Reading a nanobody interface on a Rhodococcus ATP-binding protein

The surface this nanobody covers on its target, an ATP-binding protein from Rhodococcus, is mostly helical, with a short piece of strand alongside. It mixes hydrophobic side chains with charged ones, many of them acidic. Every structure and outcome here is a model prediction, and experiments might show something different.

The target sequence is: MANTASIDSALERTHPVVELRVRAEPGQLPVLRAVAAAIALQQGFDLDAVADVKLAIDEAGTRLITRAPQGATLSCRFQAMPPALRISASAPTVDGGLTADSRTFGWHVLNALADSVEVNVDESDEGSVTTIDVSLTDSSAVL

The starting nanobody is: EVQLVESGGGVVQPGGSLRLSCVASRITSSISAPAWYRQTPGNQRDWLATIFARGTTLYADSVKGRFTVSRDNAKNTVYLQMNSLRPEDTALYYCRDYLNDYWGQGTLVTVSS

Structure prediction before any mutation:
Amino acid sequence: MANTASIDSALERTHPVVELRVRAEPGQLPVLRAVAAAIALQQGFDLDAVADVKLAIDEAGTRLITRAPQGATLSCRFQAMPPALRISASAPTVDGGLTADSRTFGWHVLNALADSVEVNVDESDEGSVTTIDVSLTDSSAVL
Amino acid sequence: EVQLVESGGGVVQPGGSLRLSCVASRITSSISAPAWYRQTPGNQRDWLATIFARGTTLYADSVKGRFTVSRDNAKNTVYLQMNSLRPEDTALYYCRDYLNDYWGQGTLVTVSS
């Protein structure tokens, strides 16, 4: 398979990324949902797919917010890759971050909702940063 | 504002069936992520089933194979078909719009001989 880092760089030149940064607080979830919905609509997702995008960002955001230290920033990156929308949400997390193997209800929702879900934890001198990557496809927008 | 109204509860014998309905009113859009919950006295509400906007369903292990969630977007209605009912299914059943945190008033299901 091709080099993943090289592929990502080429894809960003042809499929621009929108980045949203908010405080990692539950009160910010409506903002995340509104932005995610606008991006999905711009890409041509139908209303059912838009609703699922909103749920996906809500679940991913909630899982990061509950583990984030006070004052943390939640960063969400959106990349339209027709027929898919890629969403990458990340935040500093405590207690070693999150894993994809969680048996929590939110994990099951994400896996049922998205075509793919990955969780990565990056450790550094400044602490742990957890990233949740999801991809949703709108088959009605595919030719 | 969204108002969710559950109906279809009642008294049924063990092994019986009921179909619950949840109607969303006073809205111009569909229920974002309808889910069914139930509650017994003194306990938290337990999640049972969700149907996503694109039709994918998810069930709690306790009801998988016995309960089926479905939706009719033309009627703004979500259904819960409950089969092979057991006495432990006796509870107050709620419909929830997950994304907007709206709840219905509940409909009571009693399973007893």
């Amino acid at each position: 398979m091709a080099n993943t880092a090289s592929i990502d760089s080429a894809l960003e030149r042809t499929h621009p990324v929108v980045e949203l940064r908010v405080r990692a607080e539950p009160g910010q979830l409506p903002v995340l949902r509104a932005v995610a919905a606008a991006i999905a609509l711009q890409q041509g997702f139908d209303l059912d797919a838009v609703a699922d995008v909103k749920l996906a960002i809500d679940e991913a955001g909630t899982r990061l917010i509950t583990r984030a230290p006070q004052g943390a920033t939640l960063s969400c990156r959106f990349q339209a890759m027709p027929p898919a929308l890629r969403i990458s949400a990340s935040a500093p997390t405590v207690d070693g971050g999150l894993t994809a193997d969680s048996r929590t209800f939110g994990w099951h929702v994400l896996n049922a909702l998205a075509d793919s879900v990955e969780v990565n934890v990056d450790e550094s001198d400044e602490g742990s940063v957890t990233t949740i990557d999801v991809s949703l496809t709108d088959s009605s927008a595919v030719l | 504002e969204v108002q969710l109204v559950e109906s279809g509860g009642g008294v049924v014998q063990p092994g019986g069936s009921l179909r619950l309905s949840c109607v969303a009113s006073r809205i111009t859009s569909s229920i974002s992520a309808p889910a069914w919950y139930r509650q017994t006295p003194g306990n938290q509400r337990d999640w049972l089933a969700t149907i996503f906007a694109r039709g994918t369903t998810l069930y709690a292990d306790s009801v998988k194979g016995r309960f089926t969630v479905s939706r009719d977007n033309a009627k703004n209605t979500v259904y819960l078909q409950m089969n092979s009912l057991r006495p432990e299914d006796t509870a107050l059943y709620y419909c929830r719009d997950y994304l907007n945190d709206y709840w219905g008033q509940g409909t009571l299901v009693t399973v007893s001989s």

Residues are numbered sequentially along each chain, without an antibody numbering scheme. Every swap is in the binder, and each mutant is built from and compared with the reference, meaning the best design so far.

At the start, the binder's CDR2 loop sets Phe52 and Leu58 against a hydrophobic patch and Ala53 and Arg54 near target Asp48 and Asp52. From CDR3, Tyr98 and Leu99 meet target Leu55 and its charged neighbors. Ala33 in CDR1 also reaches target Leu55, and framework Trp47 rests against target Phe105.

Does Y98Q affect how the nanobody binds? It doesn't appear to: predicted binding is about the same, and the reference stays. The binder's Tyr98 lies against target Leu55 and Glu59 and hydrogen-bonds to the latter. Glutamine gives up these contacts but reaches target Phe105, which may make up for the loss.

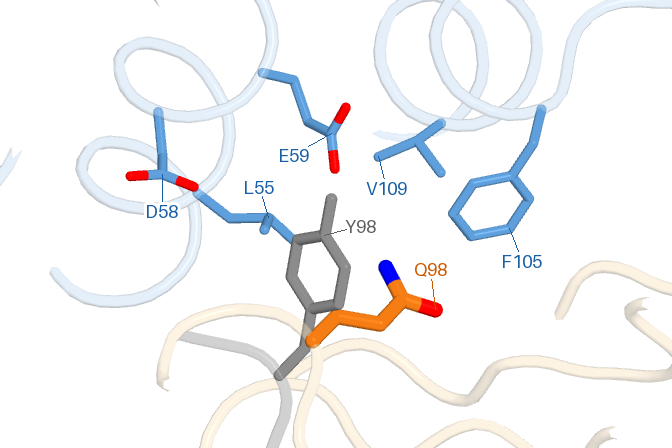
Y98Q is shown near target Leu55, Glu59 and Phe105, with the old side chain gray, the new one orange and target residues blue. Each close-up shows one of several predicted models, with close polar atoms joined by dashes; the discussion ignores those that don't recur across predictions.

Is A53S+T56K better or worse than the reference? It is predicted to be worse and is dropped. Ser53 keeps alanine's contact with target Asp48 and its backbone hydrogen bond to target Asp52. Lys56 lies against target Ala112, which threonine only grazes, and hydrogen-bonds to its backbone. However, binder Arg54 loses its own backbone hydrogen bond to Asp52. The pair may shift CDR2 unfavorably, though neither swap can be singled out.

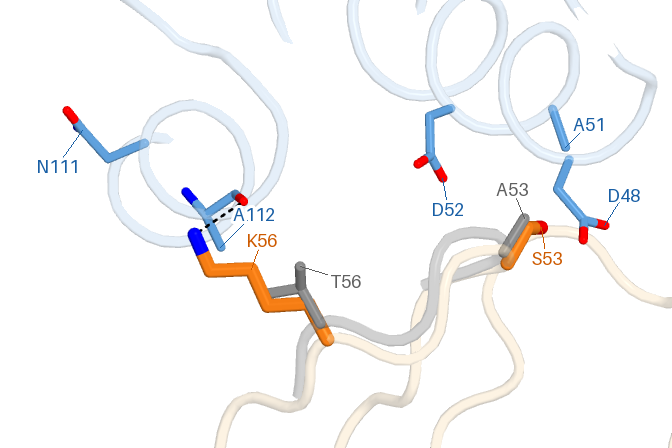
A53S+T56K is shown with target Asp48, Asp52 and Ala112.

If we swap in L58R, does the binder hold on any differently? Yes, it is predicted to lose some of its hold. The binder's Leu58 sits against target His108, Val109 and Ala112, a largely nonpolar stretch of helix. The mutant cannot be placed reliably, so its contacts are unknown, but a long, charged side chain plausibly suits this spot poorly.

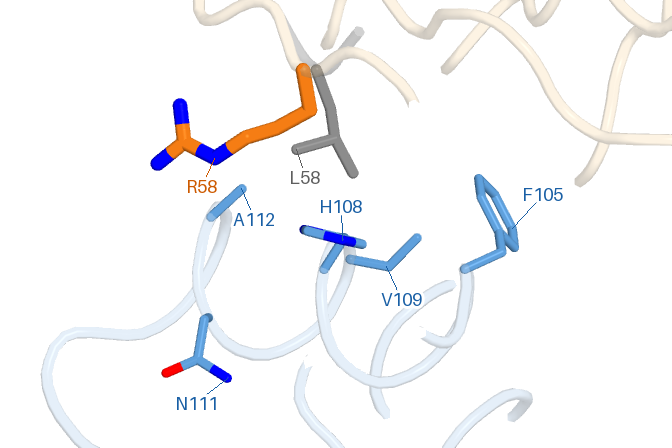
L58R is shown with target His108, Val109 and Ala112.

Is L58F worth synthesizing if the goal is tighter binding? No, it is predicted to bind far worse, and its position on the target is uncertain. Phenylalanine is hydrophobic like leucine, yet fares worse than arginine. Both replacements are larger than leucine, which suggests limited room beside target Val109 and Ala112, especially for a rigid ring.

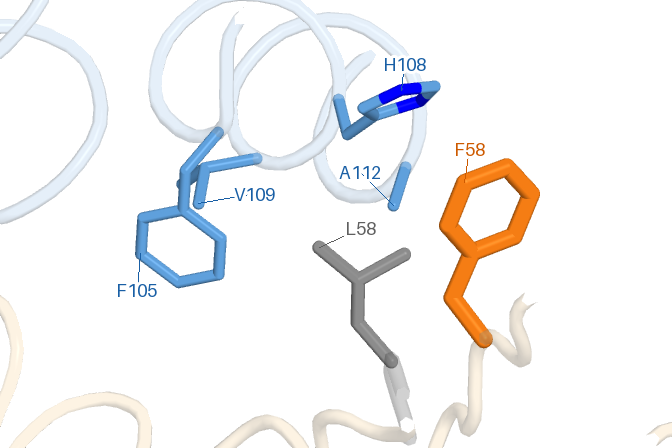
L58F is shown with target Phe105, His108, Val109 and Ala112.

After F52Y, how well does the binder bind? Far less well, by prediction. The binder's Phe52 nestles among target Leu55, Val109, Ala112 and Leu113, all nonpolar. Tyrosine adds just a hydroxyl, but burying that group without a hydrogen-bond partner is costly, and it takes up space. This explanation is an inference, since no dependable complex emerges.

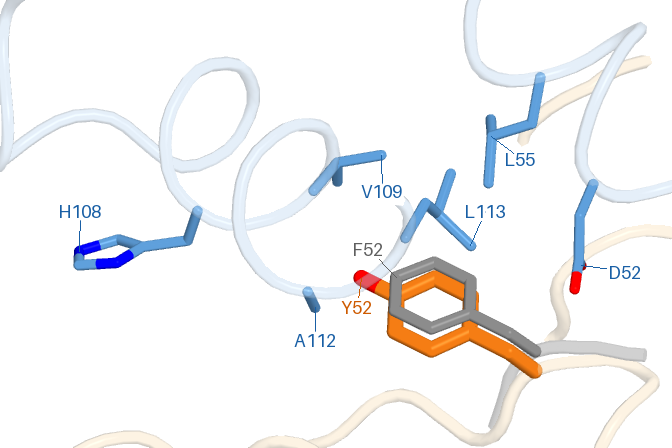
F52Y is shown with target Leu55, Val109, Ala112 and Leu113.

Is F52Y+Y98I a gain or a loss? It is a large predicted loss, with no trustworthy arrangement of the two proteins. Isoleucine cannot make the hydrogen bond that binder Tyr98 gives target Glu59. Still, F52Y alone fares very poorly, so all we learn about Y98I is that it offers no rescue.

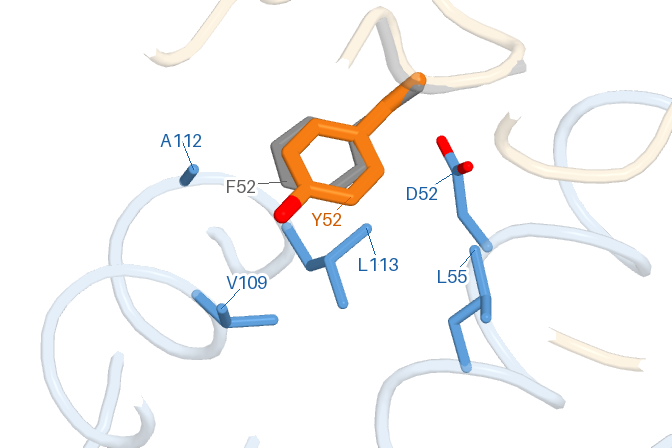
The F52Y swap of this mutant is shown with target Leu55, Val109, Ala112 and Leu113.

Does R54L affect binding? It seems to: predicted binding weakens greatly. The binder's Arg54 lies along target Asp48, Ala49 and Asp52, forms a salt bridge with Asp52, and hydrogen-bonds to the backbones of target Leu113 and Thr137. The mutant's placement is unresolved, but a leucine side chain has neither the charge nor the hydrogen-bond donors for this network.

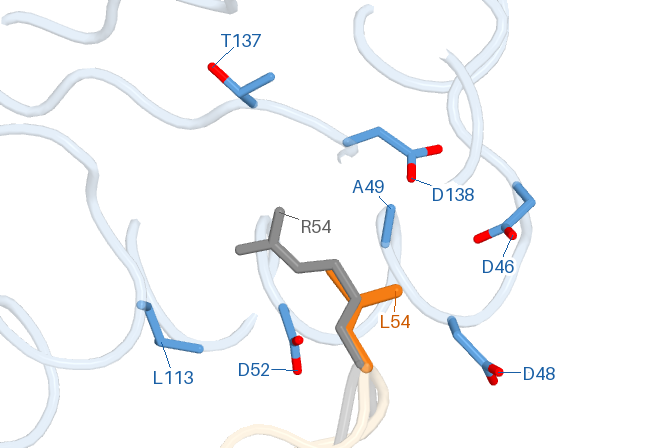
R54L is shown with target Asp48, Asp52, Leu113 and Thr137.

Does S32E+R54H bind better or worse than the reference? Far worse, the prediction says, leaving the new contacts undefined. The binder's Ser32, in CDR1, has no lasting contact to lose. Histidine at 54 is shorter than arginine and mostly neutral, so it probably cannot link target Asp52 with the nearby backbone. That fits the R54L result, although this pair does not separate the two swaps.

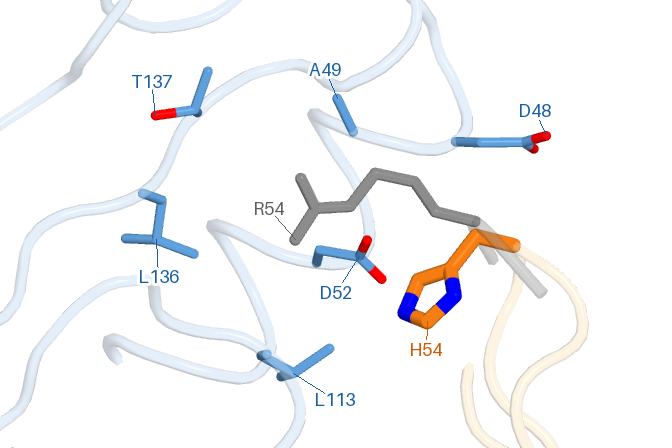
The R54H swap of this mutant is shown with target Asp52, Leu113 and Thr137.

With F52G swapped in, does the binder's hold change? Yes, it is predicted to loosen greatly, and the binder finds no clear seat. Glycine removes the ring that covers target Leu55, Val109, Ala112 and Leu113. Together with F52Y, this suggests that the patch needs filling, and with something wholly nonpolar.

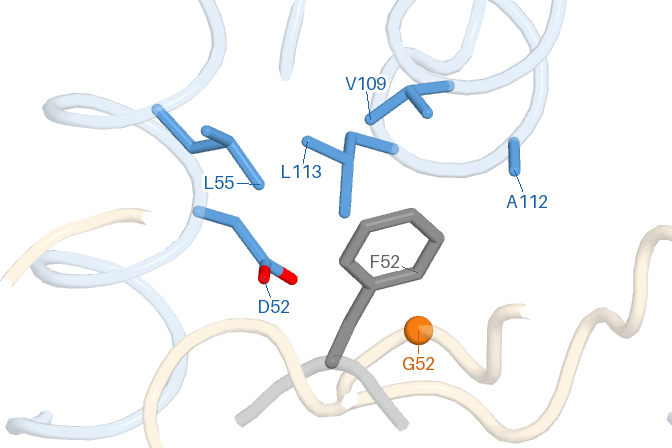
F52G is shown with target Leu55, Val109, Ala112 and Leu113.

Is Y98S worth making for tighter binding? No, it is expected to bind worse. Serine loses tyrosine's contacts with target Leu55 and Glu59 and finds no steady replacement. Since the longer glutamine reaches target Phe105 and is tolerated, reach may matter more here than keeping a hydroxyl.

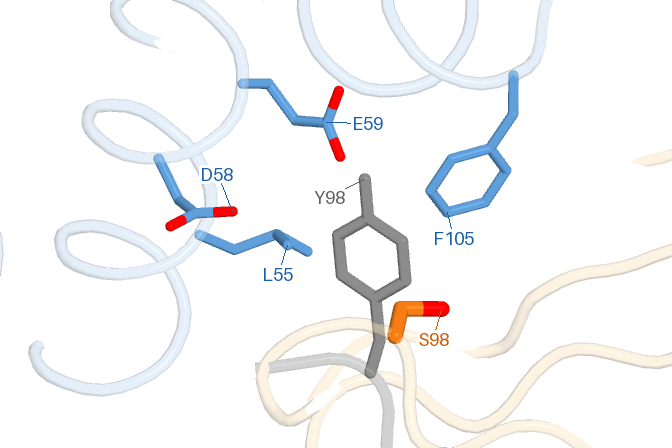
Y98S is shown with target Leu55, Glu59 and Phe105.

How well does the binder bind after Y98N+L99Y? It is predicted to bind less well, and the modelled complex is unreliable. In the reference, binder Leu99 touches target Arg33, Leu55 and Asp58, while Tyr98 reaches Glu59. Asparagine may be too short at 98, or tyrosine too bulky at 99, and the pair cannot tell us which.

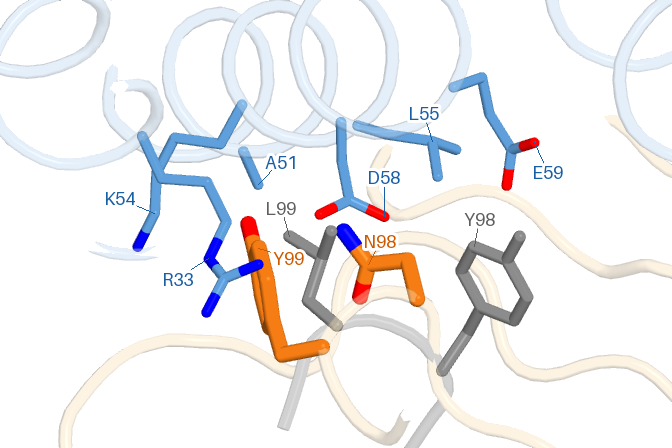
Y98N+L99Y is shown with target Arg33, Leu55, Asp58 and Glu59.

Does R54W come out as a gain or a loss? It comes out as a large predicted loss, without a settled binding position. Tryptophan is big and can donate a hydrogen bond, but it cannot form a salt bridge with target Asp52. Like leucine and histidine, it probably lacks the combination of charge and flexible reach that arginine supplies.

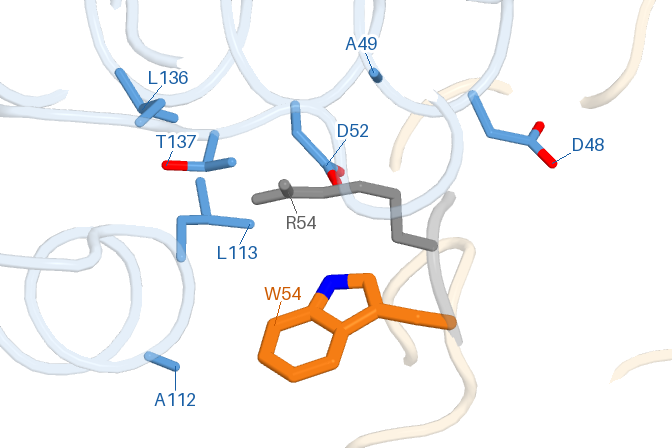
R54W is shown with target Asp48, Asp52, Leu113 and Thr137.

Does F52Y+T56M affect binding? It seems to: computed binding falls steeply. Methionine could in principle add to the faint contact between binder Thr56 and target Ala112, but the model is too uncertain to show this. F52Y is enough to account for the result, so the worth of Met56 remains open.

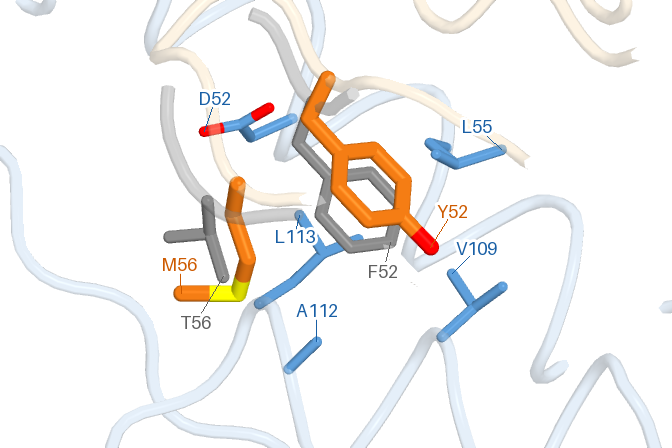
F52Y+T56M is shown with target Leu55, Val109, Ala112 and Leu113.

Is A53Q+Y98G better or worse than the reference? It is predicted to be far worse, and how it would sit is unclear. Glutamine may crowd the place where binder Ala53 approaches target Asp48 and Asp52, while glycine at 98 leaves no side chain to reach target Leu55 or Glu59. Either or both could be responsible.

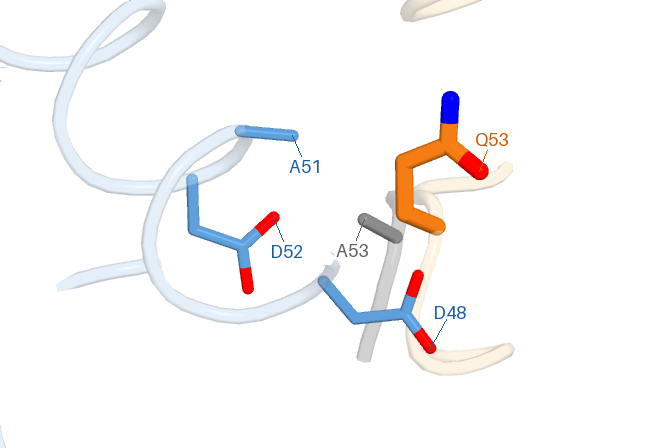
The A53Q swap of this mutant is shown with target Asp48, Ala51 and Asp52.

If we swap in S30R+N100D, does the binder hold on any differently? Yes, it is predicted to hold on better, and this mutant becomes the reference. The binder's Ser30, in CDR1, makes no steady contact, whereas Arg30 forms a salt bridge with target Asp48. Position 100 in CDR3 has no steady contact as either asparagine or aspartate. The new charge pair is the likelier explanation, but neither swap is tested alone.

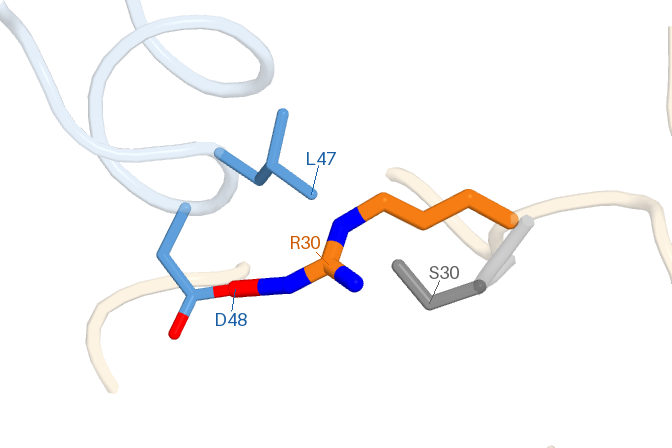
The S30R swap of this mutant is shown with target Leu47 and Asp48.

Is S32E+A33G worth synthesizing for tighter binding? Likely so: predicted binding improves, and both swaps join the reference. Where binder Ser32 has no steady partner, Glu32 lies against target Ala51 and forms a salt bridge with target Lys54. Gly33 only brushes target Leu55, as alanine does in the previous reference. The salt bridge plausibly helps, though glycine may also let the loop adjust. The result further suggests that histidine was the trouble in S32E+R54H.

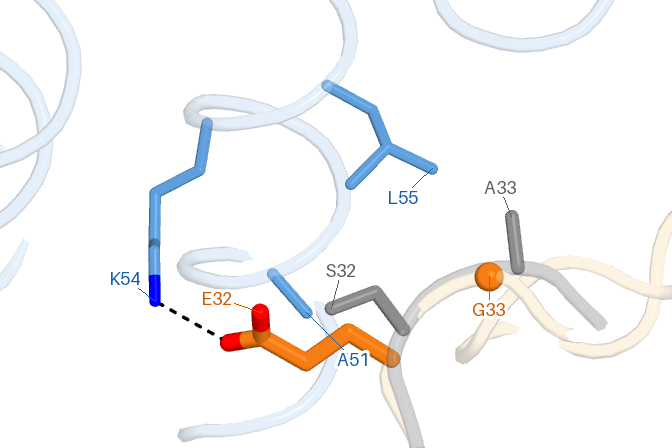
S32E+A33G is shown with target Ala51, Lys54 and Leu55.

After R30N+Y98V, how well does the binder bind? Less well, by prediction, so the reference stays. Asn30 loses arginine's salt bridge with target Asp48 and its contact with target Leu47. Val98 loses tyrosine's contact with target Leu55 and its hydrogen bond to Glu59. Binder Arg54 picks up a backbone hydrogen bond to target Asp52, apparently too little to compensate. Both shorter side chains lose touch with the target, so the cost cannot be assigned to just one.

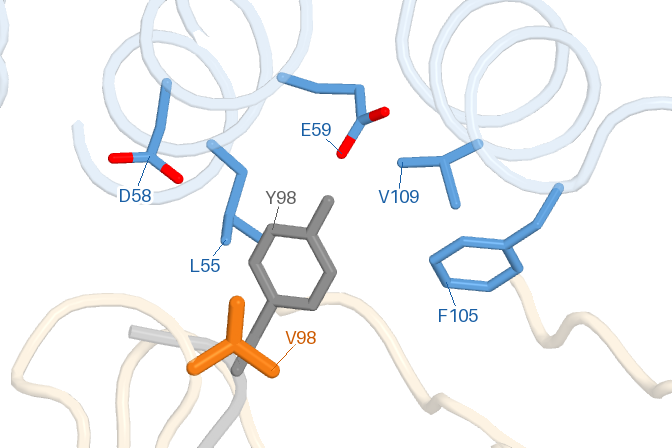
The Y98V swap of this mutant is shown with target Leu55, Glu59 and Val109.

Is I31L a gain or a loss? It is a predicted gain and is kept. Neither isoleucine nor leucine at this CDR1 position touches the target steadily, so direct contacts do not explain it. The neighboring binder Glu32 does gain a contact with target Leu55, hinting that leucine lets the loop settle differently.

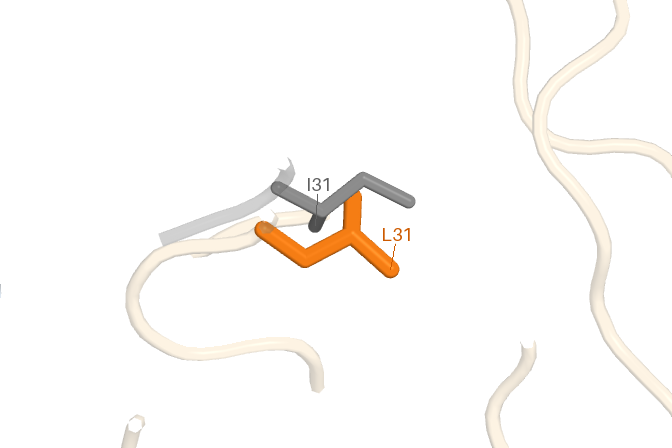
I31L is shown with no target residue close enough to be drawn.

The best design overall carries S30R+I31L+S32E+A33G+N100D. It is predicted to bind far better than the starting nanobody, with moderate confidence in the modelled interface.

Its sequence is: EVQLVESGGGVVQPGGSLRLSCVASRITSRLEGPAWYRQTPGNQRDWLATIFARGTTLYADSVKGRFTVSRDNAKNTVYLQMNSLRPEDTALYYCRDYLDDYWGQGTLVTVSS

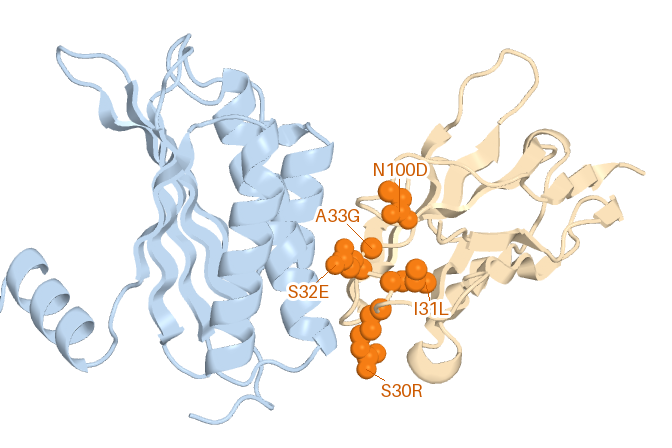
The whole final complex is shown with the target pale blue, the binder pale orange and the side chains that differ from the start as orange spheres.

For this target, the predictions favor a binder anchored by CDR2. They favor phenylalanine at 52 against target Leu55, Val109, Ala112 and Leu113, leucine at 58 beside target His108, and arginine at 54 linking target Asp52 to the backbones of Leu113 and Thr137. In CDR3, position 98 seems to need reach, supplied by tyrosine or glutamine, while Leu99 and framework Trp47 keep their contacts in the best design.

In CDR1, the predictions favor leucine at 31 and complementary charges, with binder Arg30 facing target Asp48 and binder Glu32 facing target Lys54, though each charge arrives with a companion swap. They argue against a hydroxyl or an empty space at 52, larger side chains at 58, uncharged replacements at 54 and short side chains at 98.